A site made of β-strands and proline-rich loops asks a binder to fit an uneven mix of nonpolar side chains, polar groups and backbone, and to repay the cost of stripping water from them. Here that site lay on the PRC barrel domain of ribosome maturation factor RimM from Rhodopseudomonas palustris, and the binder was an antibody Fv.

Target sequence: EGEYYHADLIGLAAVTAAGEPLGKVAAIHNFGAGDIIEIAPPSGPTLLLPFTNAVVPTVDLEGGRVVIEMPGEI

Starting design: VH: QVQLVQSGAEVKKPGSSVKVSCKASGGSFDDYAISWVRQAPGQGLEYLGYIIAIIDIIRYNQKFKGRVTITADKSTSTAYMELSSLRSEDTAVYYCARDPIFYPSLSGLAYWGQGTMVTVSS VL: DVVMTQSPLSLPVTLGQPASISCRSSQSLLNSNGNNYLYWFQQRPGQSPRRLIYKASNLDSGVPDRFSGSGSGTDFTLKISRVEAEDVGVYYCMQSFEHPYTFGQGTKLEIK

A model of the two together, with the target as the first chain:
């Protein structure tokens, strides 16, 4: 995951594994022990999630989306 | 077990400033937002703002524009709220409250400190 | 700012009887993910607020099941199925849908 990957992720659609829309990627926050992905839904507060392979198993730049495994809902 | 321990009561003169501390224990400071809420005697609750220290996000209630400053020291797991240009109307109990920032416990002020009484009188 | 309106503001209740508190918001608190960003707090005399209900209907750990929350969008209700002496205090609703977070005026529950 390079620096240009972070810029390429901004604006991508965020969806669940079932394809349900969650919103769009608003920011990637770099933090010492790892990264945090911020997802802006169409309305309401943004979501902050650990940017890990477990939570974000798929980054599909060609398809314009990221797949999110929501922690604690499954 | 999550605990928020606040600094002690303060008596201040109008025009001065007060800085209230809120020390978090029983968990990592990195995963939490710290919010500040006040309650004037006999009155309801009023939200001041929050900080998410790990990503340096700070949001203020614009009602307090220019008077409130929220900071944190990650090394001591302590958040601070400073209110300047104090008026008698700022007499209140000031609470910190903590909420996990990651889903599913996003927002909602799950844990509260014991409160800090700030009295503004001449 | 989102305006939160509670009713009643004063609620005298006989021990063992039900109590119901209403909270209405000036805009919908329902997110596209199906969550209502509405919370209920209890403040016993001389104590800090304590969260009872999160996301409109979810009971916090350690809160007695005689408490329940319901509603969606703009209209929400906190119910106590059988009021006990320890339930005396002020109850607040709060929204976290939009910054700044805002509270209702409070409902003072008293035993009559």

Every structure and outcome below came from computer prediction of the interface, not from measurement. Heavy- and light-chain residues carry the prefixes H: and L:, and unprefixed residues belong to the target. Numbering is sequential along each chain.

Round 1 introduced H:I57L in CDR-H2 and gave a poorer predicted binder than the starting design. Leucine kept the size and nonpolar character of isoleucine but moved its branch point. Neither design could be placed reliably on the target, so contacts could not explain the loss.

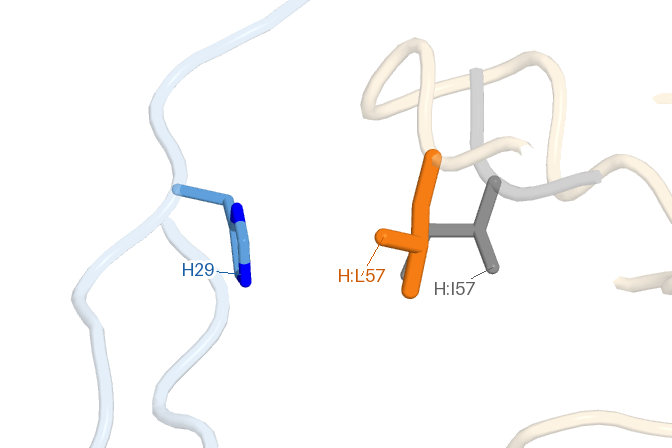
H:I57L near target His29, with the old side chain gray, the new one orange and target residues blue. Dashes in these pictures mark polar contacts in a single prediction; the text goes by what most predictions agree on, which may be fewer bonds.

Round 2 combined H:I54V in CDR-H2, H:P100S in CDR-H3 and L:Y37L in CDR-L1, and the result was expected to be a weaker binder than the start. The changes removed a methyl group, a backbone restraint and an aromatic ring. With the placement still uncertain, none could be singled out.

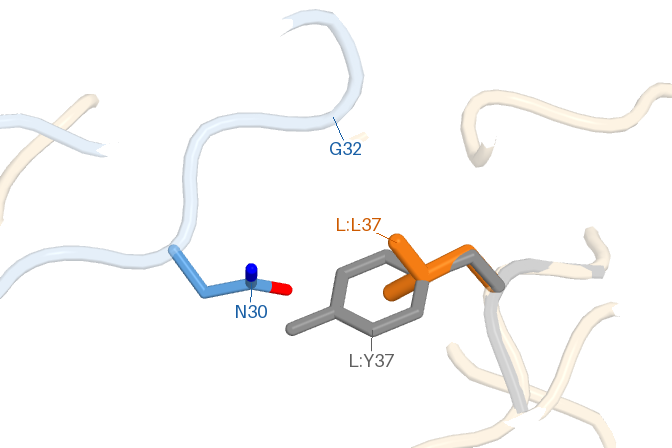
L:Y37L with target Asn30 and Gly32, the old binder laid onto the new pose.

In round 3, H:I54V alone left predicted binding about the same and was not kept. No dependable contacts emerged, but the tolerance of valine suggested that the previous loss involved the other changes.

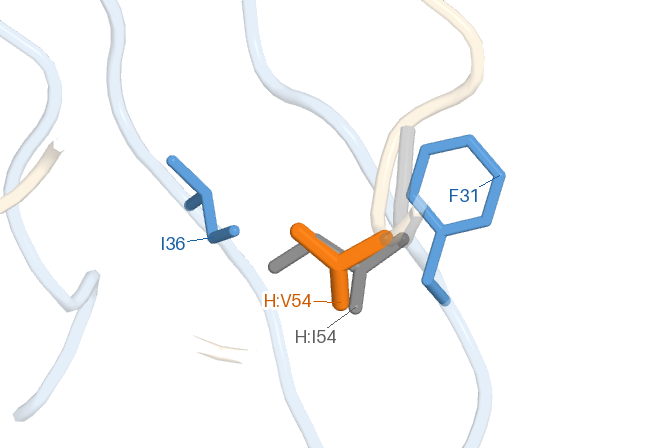
H:I54V with target Phe31 and Ile36.

H:P100G, H:P104L and H:L106E, all in CDR-H3, made a poorer predicted binder than the start in round 4. Losing two prolines may have loosened the loop, and glutamate put a charge in place of a nonpolar group, but the modelled complex was too uncertain to test either explanation.

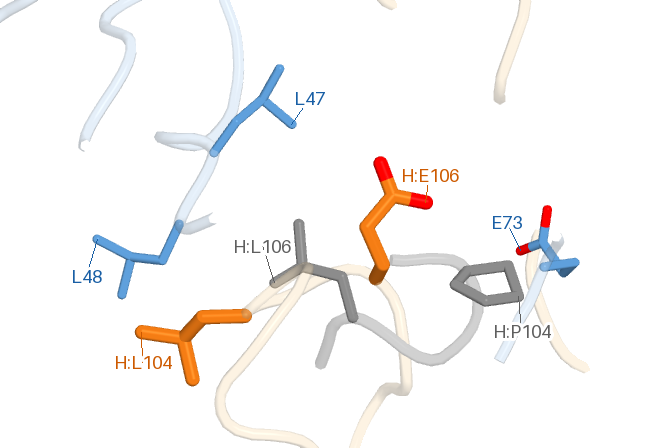
H:P104L and H:L106E with target Leu47, Leu48 and Glu73, the old binder laid onto the new pose.

Round 5 joined H:I55L, H:F102Y and L:F97H in a design expected to bind more weakly than the start. It reshaped an aliphatic side chain in CDR-H2 and made rings in CDR-H3 and CDR-L3 more polar. No trustworthy placement was available to separate these effects.

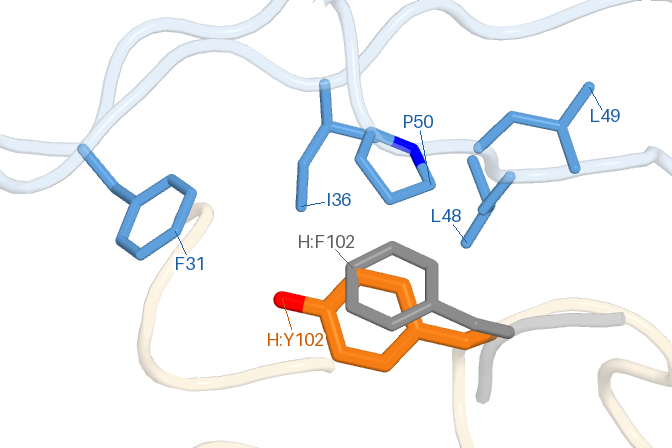
H:F102Y with target Phe31, Ile36, Leu48, Leu49 and Pro50.

Tried alone in round 6, L:Y37L yielded a poorer predicted binder than the start. This position may have preferred a flat aromatic ring to a branched side chain, although there were no reliable contacts to confirm it.

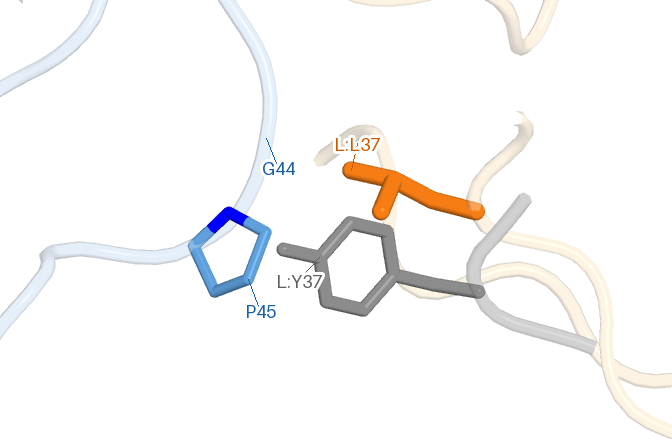
L:Y37L with target Gly44 and Pro45.

With H:I101F, the round 7 design was also expected to be a weaker binder. The bulkier side chain in CDR-H3 did not settle the antibody on the target, and the cause stayed unresolved. The starting sequence remained the best design so far.

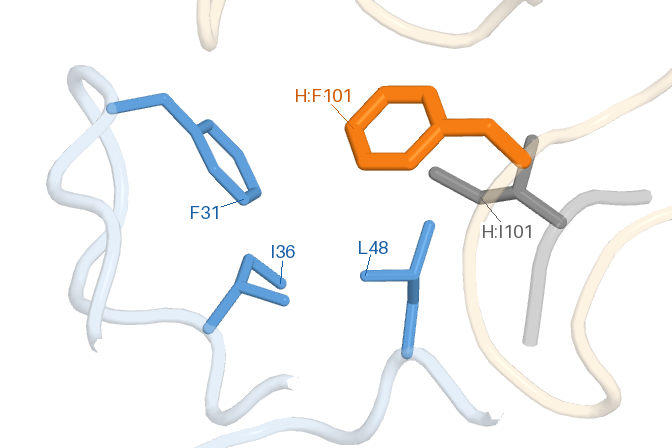
H:I101F with target Phe31, Ile36 and Leu48.

Round 8 introduced H:I57R and gave a far better predicted binder. The complex now took on a defined arrangement, in which H:Arg57 of CDR-H2 formed a salt bridge with Glu38 on a target strand. Neither isoleucine nor leucine could pair with a carboxylate, so the long, positively charged side chain probably supplied a missing anchor. This became the best design so far.

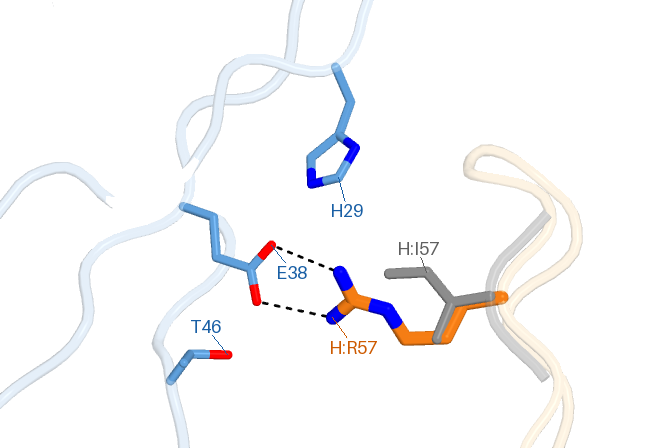
H:I57R with target His29, Glu38 and Thr46.

Added to that design in round 9, L:N31H was expected to weaken binding. In CDR-L1, L:Asn31 had only grazed Ser43, whereas histidine lay against Pro41, Gly44 and Pro45 and hydrogen-bonded to the backbone of Ser43 and Pro45. L:Ser32 also gained hydrogen bonding to Ser43, but H:Phe102 lost contact with Leu48. That nonpolar contact may have been worth more than new hydrogen bonds, which must compete with water.

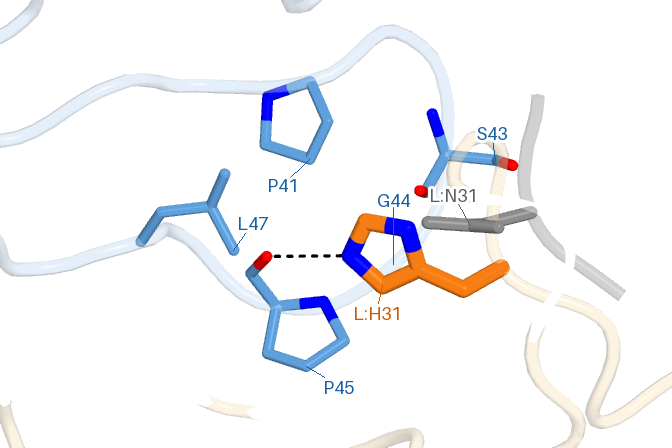
L:N31H with target Pro41, Ser43, Gly44, Pro45 and Leu47.

Round 10 brought together H:I55Y, H:I101Y and L:S32V, producing a far poorer predicted binder. H:Tyr55 added Phe31 and Ile36 to the isoleucine's contacts with His29 and Leu48, H:Tyr101 stayed on Leu48, and L:Val32 met Pro41 instead of Pro42. The antibody shifted, and although H:Tyr103 and L:Asn31 gained contacts, H:Phe102 left Ile36, Leu48 and Leu49. The added bulk plausibly displaced it from this hydrophobic patch, though no single change could be blamed.

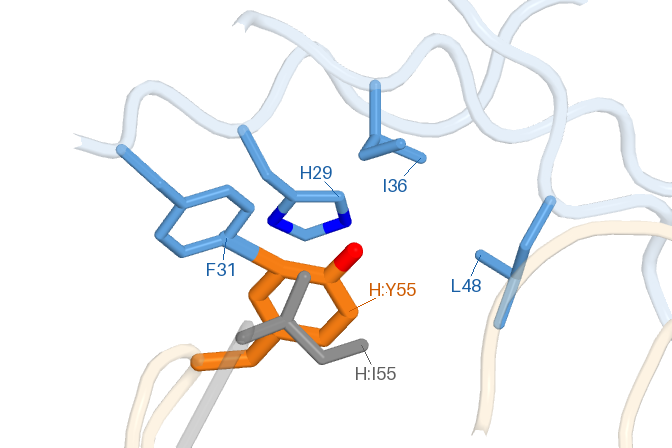
H:I55Y with target His29, Phe31, Ile36 and Leu48.

The round 11 design, carrying H:I101D, H:F102E and L:N31D, was expected to be a far weaker binder. H:Asp101 lost the isoleucine's hold on Leu48. As the antibody shifted, H:Glu102 gave up Ile36, Leu48, Leu49 and Pro50 to contact Glu73 and Ile74 and hydrogen-bond to their backbone, while L:Asp31 remained peripheral. Burying carboxylates against hydrocarbon is costly, which made the heavy-chain pair the likelier cause.

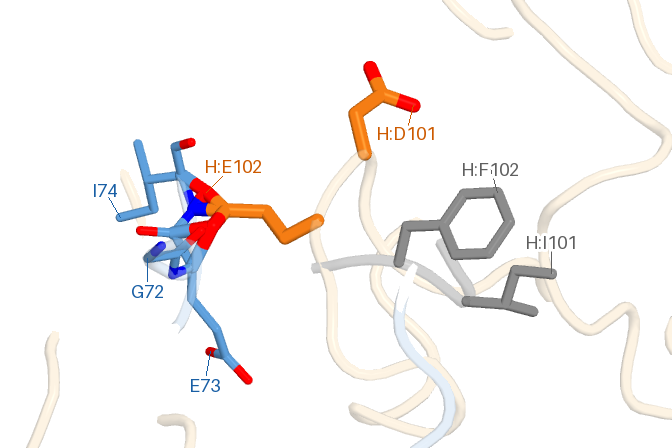
H:F102E and H:I101D with target Gly72, Glu73 and Ile74, the old binder laid onto the new pose.

In round 12, L:Y37F made little difference to predicted binding and was not retained. Both rings rested on Pro45, and contacts gained elsewhere came with losses, including those of H:Phe102 with the Ile36 and Leu48 side chains. Together with the earlier leucine result, this suggested that the ring mattered more than its hydroxyl.

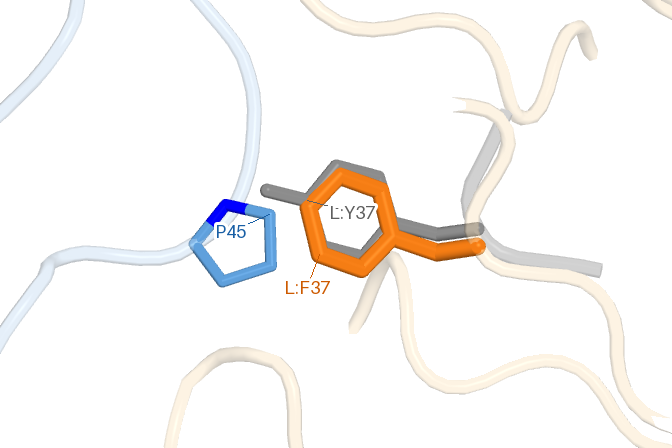
L:Y37F with target Pro45.

Round 13 tried H:S105G, H:L106G and L:S96G, which gave a comparable predicted binder and were set aside. H:Ser105 had only brushed Glu73 and Ile74, and glycine lost that touch. H:Leu106 had no lasting partner to lose, and L:Gly96 skimmed Pro45 as serine had. These side chains apparently contributed little.

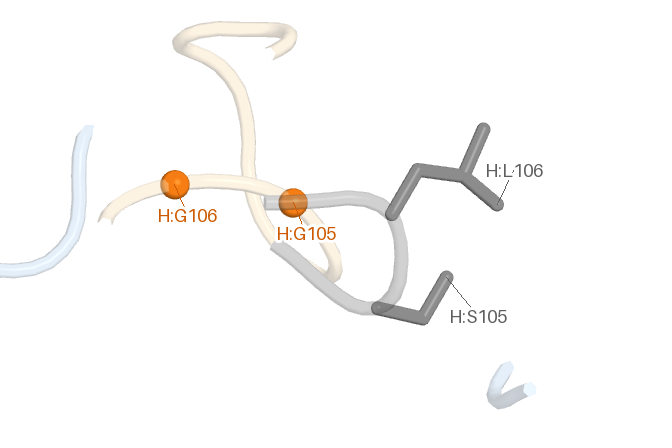
H:S105G and H:L106G, the old binder laid onto the new pose, with no target residue close enough to draw.

H:P104Y, in round 14, produced a slightly better predicted binder. The CDR-H3 proline had contacted Leu47, while tyrosine also reached Met70 and Glu73, and neighboring H:Tyr103 settled against Leu49. Broader coverage of nonpolar surface may explain the small gain. The change joined H:I57R in the best design so far.

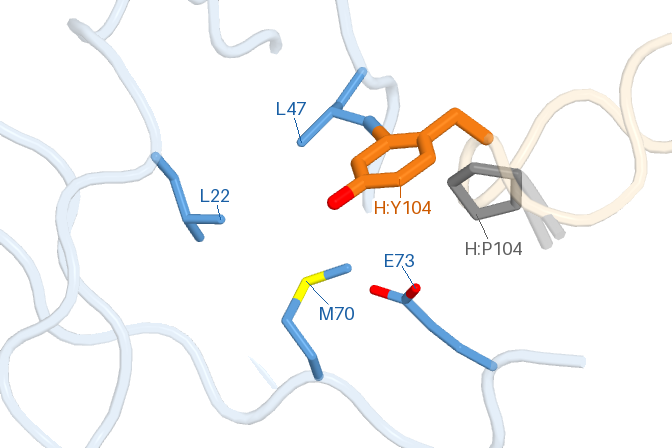
H:P104Y with target Leu22, Leu47, Met70 and Glu73.

Round 15 added L:N31D, leaving expected binding essentially level. Aspartate extended the asparagine's faint contact with Ser43 and Gly44 to Pro45. L:Ser32 gained a backbone hydrogen bond with Ser43, and L:Phe97 moved from Ser43 to Pro45, without clear benefit. The best design so far stood.

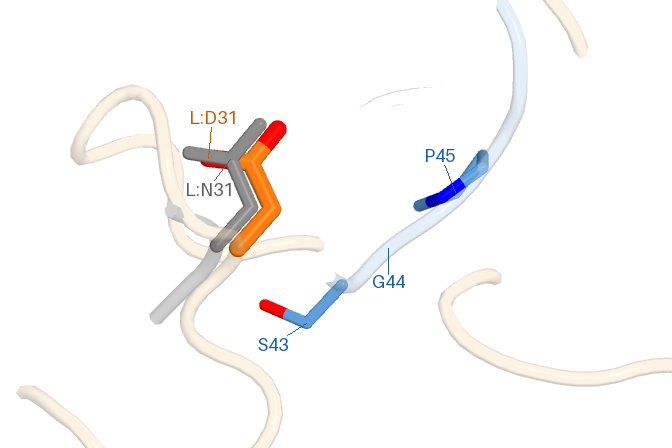
L:N31D with target Ser43, Gly44 and Pro45.

Round 16 combined H:S107G, L:N31D and L:Y37F, and the result was expected to be a stronger binder, so all three were kept. Neither H:Ser107 nor its replacement held the target, L:Asp31 again lightly met Ser43 through Pro45, and L:Phe37 stayed on Pro45. The adjustments of L:Ser32 and L:Phe97 recurred, and L:Asn33 newly reached Leu22. Each light-chain change had been neutral alone, so glycine may have helped CDR-H3 adjust, or the changes may have cooperated. The contacts did not settle which.

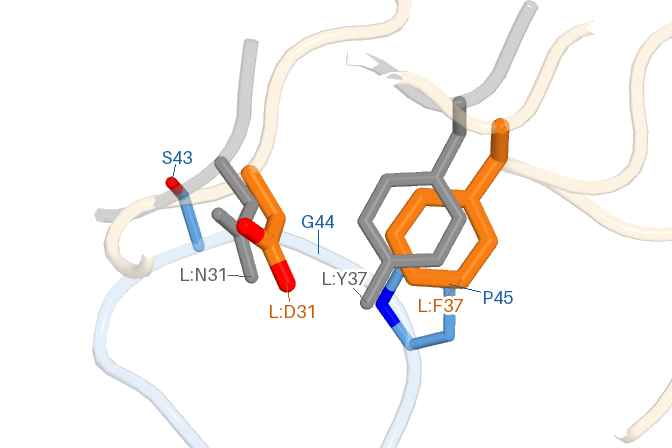
L:N31D and L:Y37F with target Ser43, Gly44 and Pro45.

The best design overall carried H:I57R, H:P104Y, H:S107G, L:N31D and L:Y37F. It was a far better predicted binder than the start, although confidence in its modelled interface was only moderate.

Final design: VH: QVQLVQSGAEVKKPGSSVKVSCKASGGSFDDYAISWVRQAPGQGLEYLGYIIAIIDRIRYNQKFKGRVTITADKSTSTAYMELSSLRSEDTAVYYCARDPIFYYSLGGLAYWGQGTMVTVSS VL: DVVMTQSPLSLPVTLGQPASISCRSSQSLLDSNGNNFLYWFQQRPGQSPRRLIYKASNLDSGVPDRFSGSGSGTDFTLKISRVEAEDVGVYYCMQSFEHPYTFGQGTKLEIK

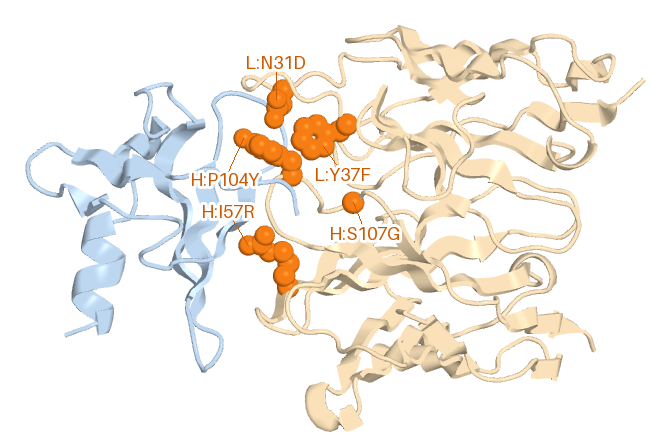
The final complex, with the target pale blue, the binder pale orange and side chains that differ from the start as orange spheres.

Above all, the predictions favored a positive partner for Glu38, supplied by H:Arg57, beside a nonpolar face covering the target strands. In that face, H:Ile54 met Phe31, H:Ile55 met His29, H:Ile101 met Leu48, and H:Phe102 spanned Ile36 and Leu48 through Pro50. H:Tyr103 paired its backbone with that of Leu48 and covered Leu49, Pro50, Met70 and Pro71, while the ring of H:Tyr104 reached Leu47 and Met70. On the light chain, the favored arrangement put the aromatic L:Phe37 and L:Phe97 against Pro45, with the small, polar L:Ser32 and L:Asn33 hydrogen-bonded to the backbone of Ser43 and Leu22, respectively.

The predictions disfavored leucine in place of L:Tyr37, histidine in place of L:Asn31 and phenylalanine in place of H:Ile101. The largest losses came from combinations that put acids or extra bulk over the hydrophobic patch, where new contacts elsewhere did not make up for pulling H:Phe102 away.